Interviewer: What is the target?

Designer: The YcgL domain-containing protein ECA2367, possibly just one domain of it.

Interviewer: We start from a nanobody, with both chains numbered sequentially.

Target: MFCVIYRSVKRDQTYLYVEKKDDFSRVPEELMKSFGAPQLAMVLPLNGRKKLANADIEKVKLALQEQGFYLQVPPPVESLLTTPV

Starting nanobody: QVQLVESGGGSVQAGGSLRLSCAASGNIRLLDYMGWFRQGPGKEREGVASIRISDGSTYYTDSVKGRFTISQDNAKNTIYLQMNSLKPEDTAMYFCAGSTVNLRYSLEPVFYFYWGRGTQVTVSS

Backbone model:
């Protein structure tokens, strides 16, 4: 299993993973509009790989199988500084 | 697959209360957030409330703050929406939704990828 990782031009530190290069057919149209023109960042084999630097590899595999994509966004930093209201 | 099943909708008089439930099943470890959305006649779907599953942090749209409470029961993989002081403008189809995106905060439908069938809430004058 391979994934192809694209960087968003509209959203900082936001990446979209798909199974096949240039195949966004399983990605919601509204999400693609929000993401903007995808910029190819990396092609990565997932079989035999134990870890990803910025994502849980097992969650990525499951999302690719069930949704057809995985969306990675910046981690929640502000939740450490804000009390719920 | 993740499956979401809502319950608890119905008709009430203005000022009344309802409690919605949403049970999640399947590959629920995909979910970082669950939430409630609603869609009134001729309107776009809007976020009502969301909860981060890992720590229980809650988020609300301004029009329901102080009246609605989202909560979770981790043992049952279920979230709830307690709706108090209901108004006719709260009339809508209410949808349970799940997100696989680890956002710090989101009531945007675009980040929710699993949806229940919806449950109708009708508030009469």
């Amino acid at each position: 299993m391979f994934c192809v990782i694209y960087r968003s031009v509209k959203r900082d530190q936001t990446y979209l993973y798909v199974e096949k290069k240039d195949d966004f057919s399983r990605v919601p149209e509204e999400l693609m509009k929000s993401f903007g023109a995808p910029q190819l960042a990396m092609v990565l084999p997932l079989n035999g790989r134990k870890k990803l630097a910025n994502a849980d590899i097992e969650k990525v595999k499951l999302a690719l199988q069930e949704q057809g994509f995985y969306l990675q966004v910046p981690p929640p930093v502000e939740s450490l500084l804000t009390t719920p209201v | 697959q993740v499956q979401l099943v809502e319950s608890g909708g119905g008709s009430v008089q203005a000022g009344g209360s309802l409690r919605l439930s949403c049970a999640a099943s399947g590959n629920i470890r995909l979910l970082d957030y669950m939430g409630w959305f609603r869609q009134g006649p001729g309107k776009e779907r809007e976020g009502v409330a969301s909860i981060r599953i890992s720590d229980g942090s809650t988020y609300y749209t301004d029009s329901v703050k102080g009246r609605f409470t989202i909560s979770q029961d981790n043992a049952k993989n279920t979230i709830y929406l307690q709706m108090n002081s209901l108004k006719p403008e709260d009339t809508a189809m209410y949808f349970c939704a799940g997100s696989t995106v680890n956002l710090r905060y989101s009531l945007e439908p675009v980040f929710y990828f699993y949806w229940g069938r919806g449950t109708q809430v009708t508030v009469s004058s």

Where is the site?

Designer: It covers the target's helical residues around Leu31 and from Lys59 to Gln67, a strand from Tyr70 to Gln72, and loop residues including Arg11 and Val73 to Pro76. The nanobody meets it mainly through CDR1 and CDR3. All structures and binding effects here are computed, not measured.

Interviewer: Each design is compared with the reference, the best so far. What do R29K and L30F do in CDR1?

Designer: The pair is predicted to be neutral, so the reference stays. Lys29 loses arginine's contact with target Leu62. Phe30 still lies against target Leu62 and Ala63, trading Glu66 for Gln67 and losing a backbone hydrogen bond to Lys59. Another hydrophobic residue seems tolerable here.

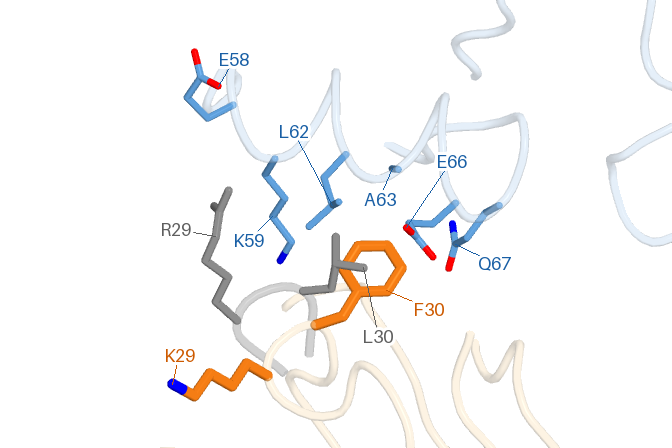
L30F and R29K near target Leu62 and Ala63, with old side chains gray, new ones orange and target residues blue. Only one of the repeated predictions is pictured each time, with dashes for its possible hydrogen bonds; a bond that most other predictions lack is treated as absent in the text.

Interviewer: And R52Y in CDR2, with N102T in CDR3?

Designer: Predicted affinity is about the same, and neither is kept. Arg52 only grazes target Pro76, and tyrosine finds no steady partner. Thr102 rests on that proline as asparagine does.

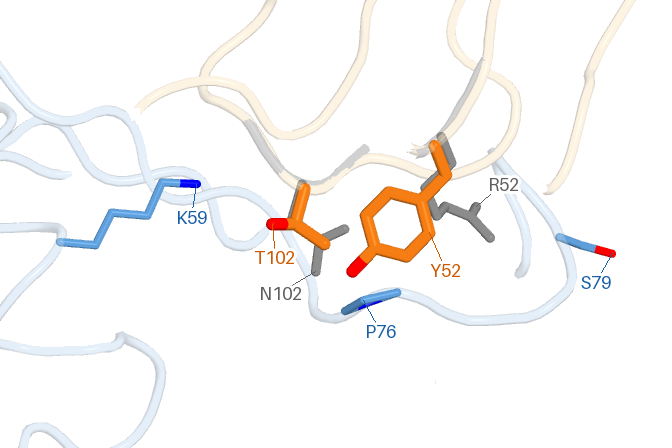
N102T and R52Y with target Lys59, Pro76 and Ser79.

Interviewer: What about R52S with V101F and R104L in CDR3?

Designer: That design is a poorer predicted binder, with no reliable pose. In the reference, Val101 sits against target Leu71 and Val73, and Arg104 against Pro76. Phenylalanine may be too bulky there, though the substitutions can't be judged separately.

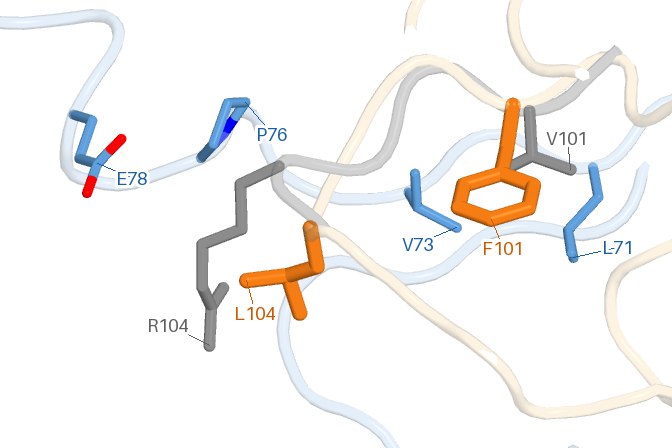
R104L and V101F with target Leu71, Val73 and Pro76.

Interviewer: How do T100H and V110R fare in CDR3?

Designer: They are predicted to be harmful, and the placement becomes uncertain. Thr100 normally hydrogen-bonds to target Gln67, while Val110 touches target Glu30 and Leu31. Larger polar side chains may fit these spots poorly.

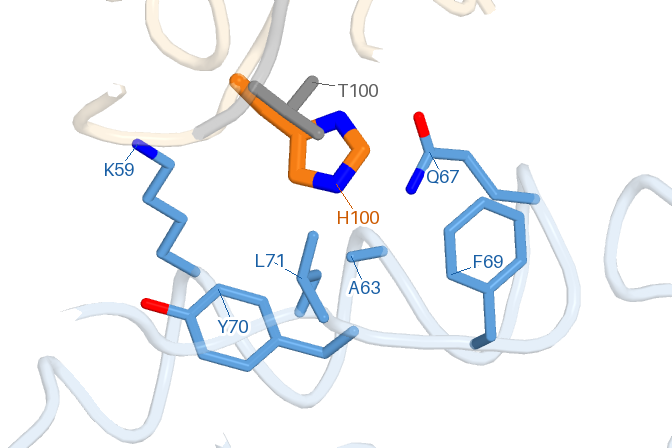
T100H, laid onto the earlier pose, near target Ala63 and Gln67.

Interviewer: And L30Q with D32Y, in CDR1?

Designer: Predicted affinity is lower, without a trustworthy pose. The design gives up Leu30's hydrophobic contact with the target helix and Asp32's salt bridge to target Lys59. Either loss could matter.

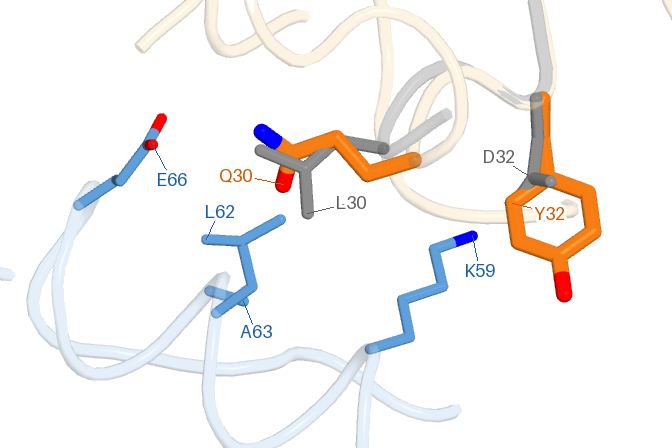
L30Q and D32Y, laid onto the earlier pose, near target Lys59 and Leu62.

Interviewer: What happens with R52F plus F113R in CDR3?

Designer: They are predicted to destabilize the complex, leaving its arrangement unclear. Phe113 ordinarily covers target Leu31 and Phe69. I suspect the charge introduced on that nonpolar patch, since Arg52 is peripheral.

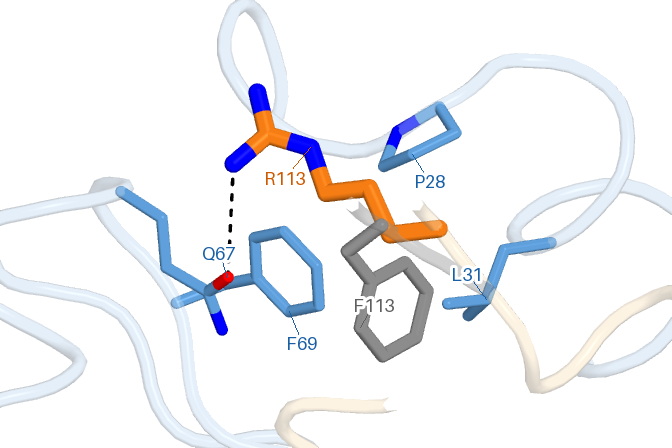
F113R with target Pro28, Leu31 and Phe69.

Interviewer: What about R29K with T100L?

Designer: This is a better predicted binder and becomes the reference. Leu100 exchanges threonine's hydrogen bond to target Gln67 for nonpolar contact with Ala63, while Lys29 only brushes target Leu62. Nanobody Phe111 picks up target Val73 as Leu103 releases it. Leucine plausibly suits the hydrophobic helix face, although it isn't tested alone.

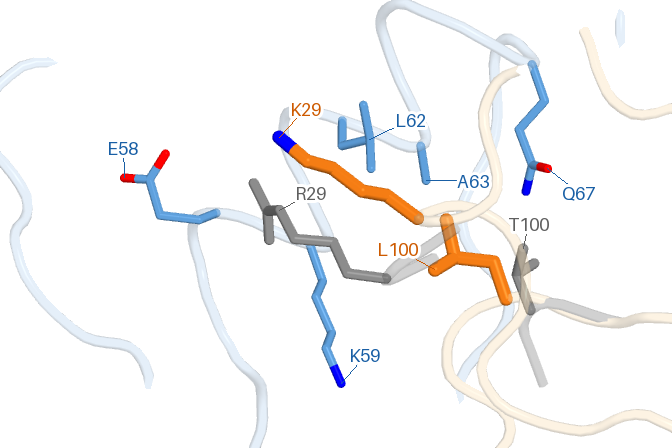
T100L and R29K near target Leu62, Ala63 and Gln67.

Interviewer: Next, N27V and L30K in CDR1, with V101L?

Designer: They are predicted to be strongly deleterious, and no dependable pose emerges. In this reference, Leu30 contacts target Leu62 and Glu66, Asn27 skims both, and Val101 skims target Leu71. Lost hydrophobic contact at 30 or extra bulk at 101 could be responsible.

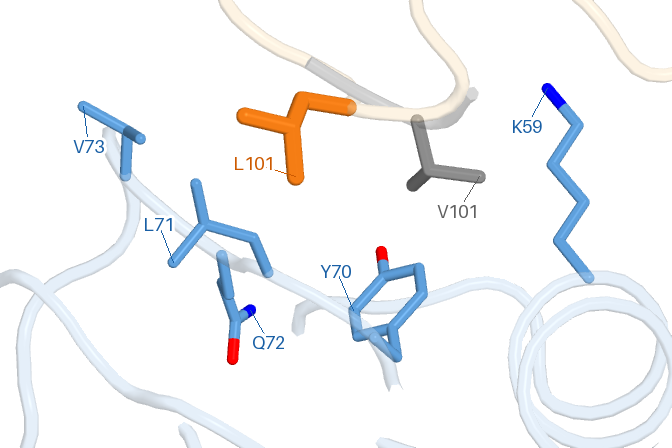
V101L, laid onto the earlier pose, near target Tyr70 to Val73.

Interviewer: And L103W with V110H, in CDR3?

Designer: Predicted affinity is much lower, with the binding mode unresolved. Leu103 has no steady partner in the reference, but Val110 nestles against target Leu31 and Ser34. Histidine, like arginine, may be too large and polar there.

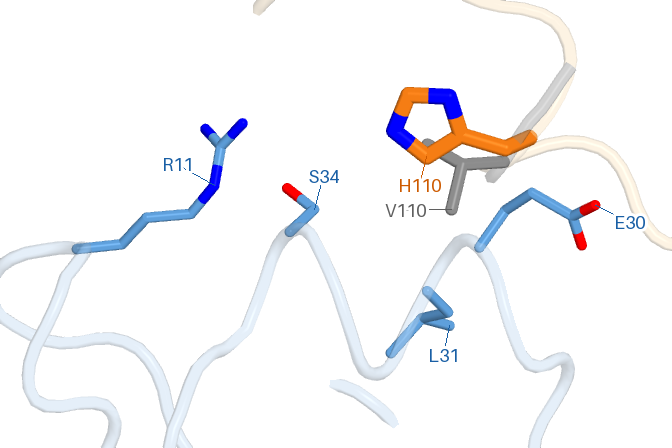
V110H with target Glu30, Leu31 and Ser34.

Interviewer: What do V101A and R104Y do?

Designer: They are predicted to stabilize the complex, and both carry forward. Arg104 has no steady contact in the outgoing reference, whereas Tyr104 lies along the target from Val73 to Pro76. Aromatic rings often stack well on prolines. Ala101 settles against target Leu71, and Leu100 gains target Leu62 and a backbone hydrogen bond to Gln67. The smaller alanine may let the loop sit closer, though nanobody Arg52 now approaches the like-charged target Lys59.

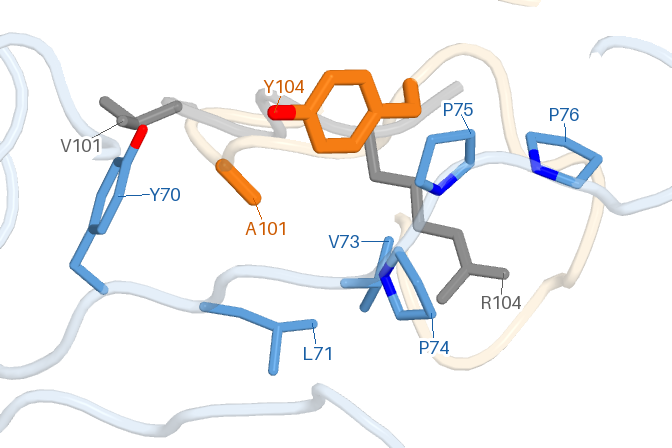
R104Y and V101A, with the old binder laid onto the new pose, near target Leu71 and Val73 to Pro76.

Interviewer: How about S106R and Y114L, in CDR3?

Designer: This is a far poorer predicted binder, with no convincing pose. Ser106 has no regular partner, but Tyr114 hydrogen-bonds to target Gln67. Leucine's side chain cannot, which may explain the drop.

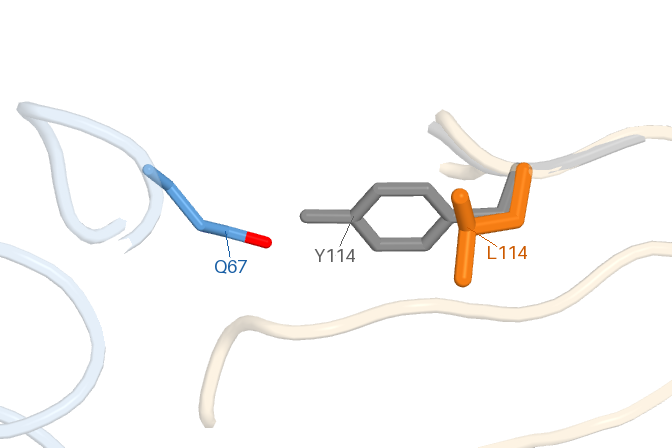
Y114L, laid onto the earlier pose, beside target Gln67.

Interviewer: And K29R and Y33N in CDR1, with Y105R in CDR3?

Designer: Together they are predicted to be beneficial, giving a new reference. The restored Arg29 touches target Leu62 just as lysine does. Positions 33 and 105 have no steady contact before or after, and Tyr104 actually loses target Val73 and Pro74. The contacts don't explain this gain.

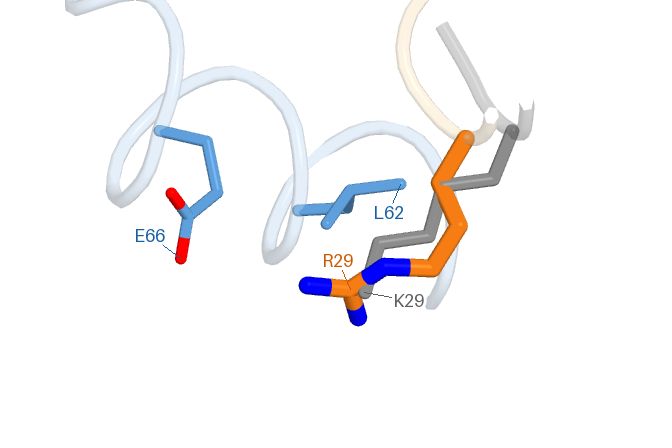
K29R with target Leu62 and Glu66.

Interviewer: What about N102E with Y104H?

Designer: Predicted affinity is higher, and both join the reference. Like the asparagine, Glu102 lies against target Tyr70 and Gln72 and forms backbone-to-backbone hydrogen bonds with Leu71 and Val73. It trades a hydrogen bond to Tyr70 for one to Gln72, perhaps helped by its longer reach. The ring at 104 shifts from target Pro76 to Pro74 and Pro75. Elsewhere, nanobody Asn27 hydrogen-bonds to target Glu66, and Ala101's backbone to target Lys59. Neither substitution can take sole credit.

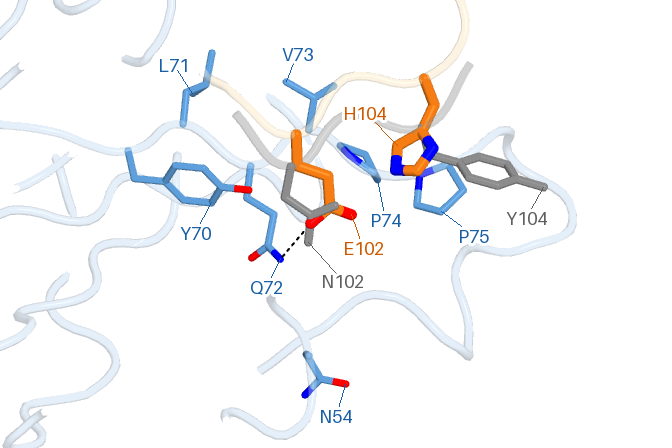
N102E and Y104H along target Tyr70 to Pro75.

Interviewer: Then A101G and V110D?

Designer: They are predicted to be very harmful, and the pose is uncertain. Glycine removes the methyl group touching target Leu71 and may loosen the loop. Aspartate replaces valine's contact with target Glu30, Leu31 and Ser34 with a negative charge that Glu30 could repel.

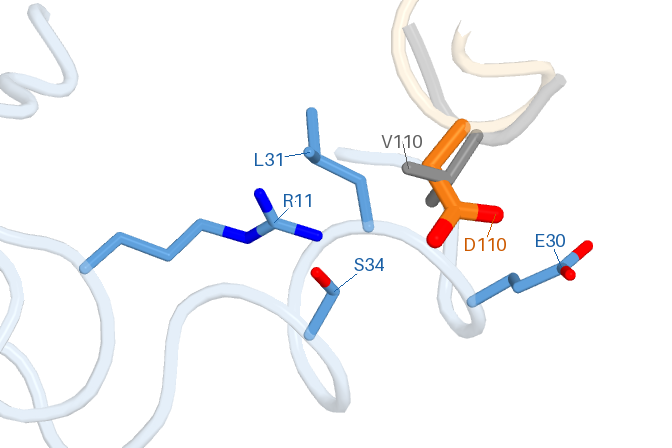
V110D, laid onto the earlier pose, near target Glu30, Leu31 and Ser34.

Interviewer: How do L30H and Y114T fare?

Designer: Predicted affinity is far lower, with no reliable placement. Leu30 now only grazes target Glu66 and Gln67, while Tyr114 both rests on Gln67 and hydrogen-bonds to it. Threonine has a hydroxyl too, but probably lacks the reach.

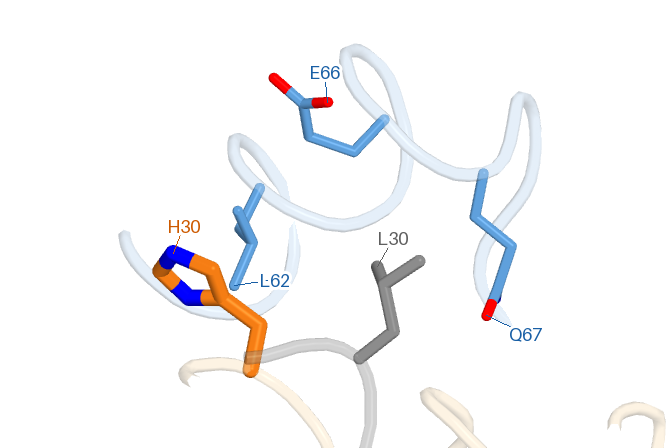
L30H, laid onto the earlier pose, near target Leu62, Glu66 and Gln67.

Interviewer: And L100N with F113T?

Designer: They are predicted to destabilize the complex severely, and no credible pose remains. In the reference, Leu100 covers target Lys59, Leu62 and Ala63, and Phe113 covers target Leu31, Gln67, Phe69 and Leu71. Small polar replacements would presumably leave both patches poorly filled.

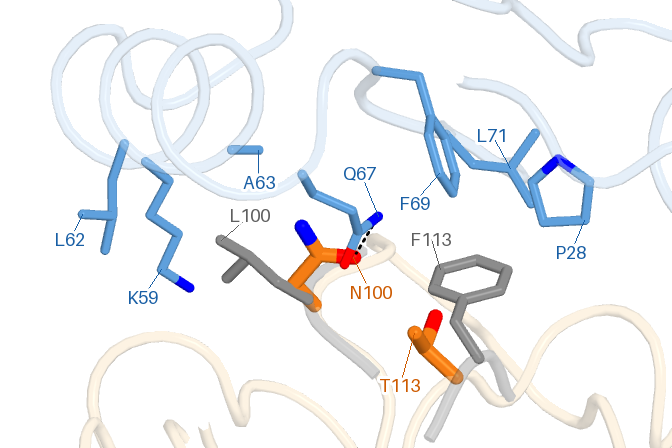
L100N and F113T near target Leu62, Ala63, Phe69 and Leu71.

Interviewer: What about E108N and Y114V, in CDR3?

Designer: That is a much poorer predicted binder. Neutral Asn108 loses glutamate's salt bridge to target Arg11 and hardly reaches it. Val114 loses target Gln67, as does neighboring Phe113. A new salt bridge from nanobody Arg105 to target Glu78 apparently cannot compensate.

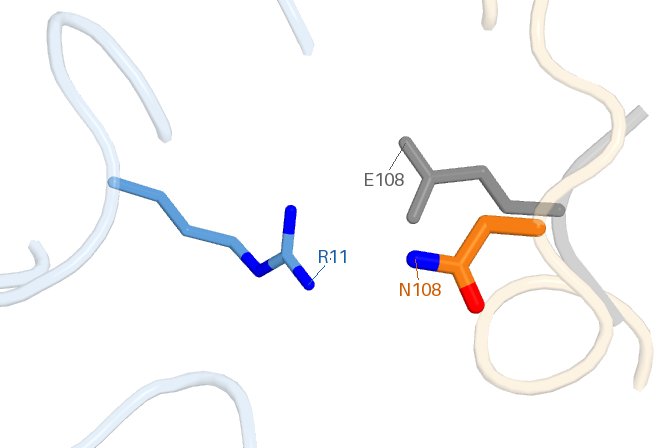
E108N beside target Arg11.

Interviewer: And L30D with L100D?

Designer: The pair is predicted to be highly deleterious, with no settled pose. Both leucines face the target helix, Leu30 lightly and Leu100 closely. Aspartates would probably be costly to bury against target Leu62 and Ala63, and Glu66 may repel them.

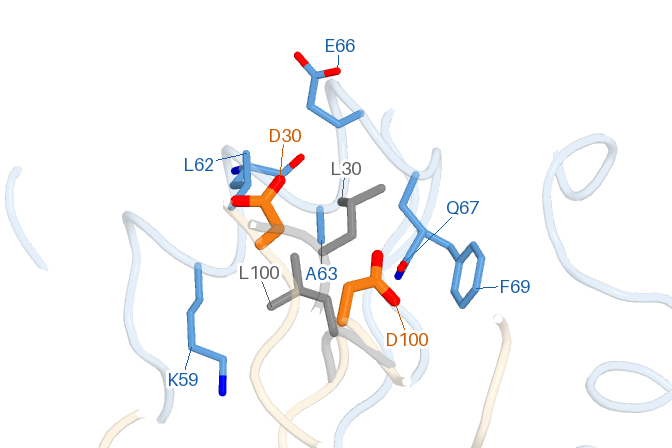
L100D and L30D, laid onto the earlier pose, near target Leu62, Ala63 and Glu66.

Interviewer: What do E102P and H104L do?

Designer: They lower predicted affinity sharply. Pro102 touches target Val73 but loses the backbone pairing with Leu71 and Val73 and the hydrogen bond to Gln72. Proline has no backbone NH to donate, a likely cause. Leu104 moves from target Pro74 and Pro75 to Pro76, and Leu100 loses much of its hold on the target helix.

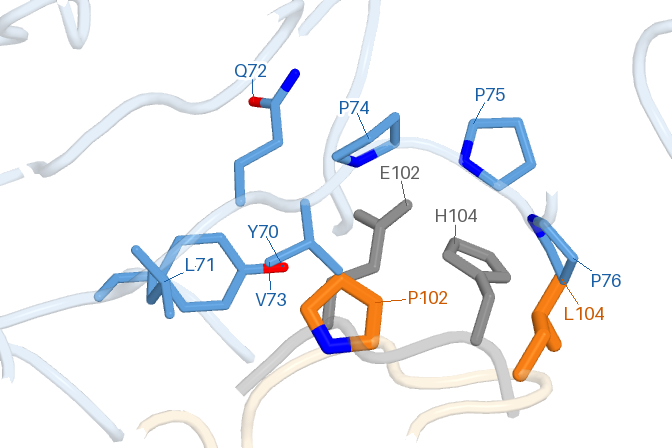
E102P and H104L along target Tyr70 to Pro76.

Interviewer: Which design is best overall?

Designer: The reference reached with N102E and Y104H. It is a far better predicted binder than the start, with a confidently modelled interface. Its net substitutions are Y33N, T100L, V101A, N102E, R104H and Y105R.

Final nanobody: QVQLVESGGGSVQAGGSLRLSCAASGNIRLLDNMGWFRQGPGKEREGVASIRISDGSTYYTDSVKGRFTISQDNAKNTIYLQMNSLKPEDTAMYFCAGSLAELHRSLEPVFYFYWGRGTQVTVSS

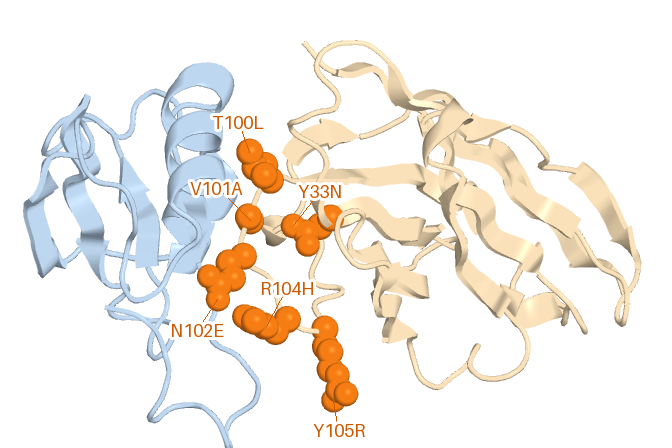
The final complex, with the target pale blue, the binder pale orange and side chains that differ from the start as orange spheres.

Interviewer: So what does this target want from a binder?

Designer: The predictions favor a CDR3 that covers its nonpolar patches and pairs with its strand. That means leucine at 100 against the target helix, a small alanine at 101 by target Leu71, and a residue at 102 capable of backbone pairing, such as glutamate. A ring at 104 suits the target's prolines. Val110, Phe111 and Phe113 supply hydrophobic cover around target Leu31 and Leu71.

The favored polar anchors are nanobody Asn27 with target Glu66, Asp32 with Lys59, Glu108 with Arg11, and Tyr114 with Gln67.

The predictions argue against polar or charged replacements at 30, 100, 110 and 113, bulk or glycine at 101, proline at 102, leucine at 104, and losing Tyr114. Because the substitutions come in groups, these preferences are inferences, best supported where several designs agree.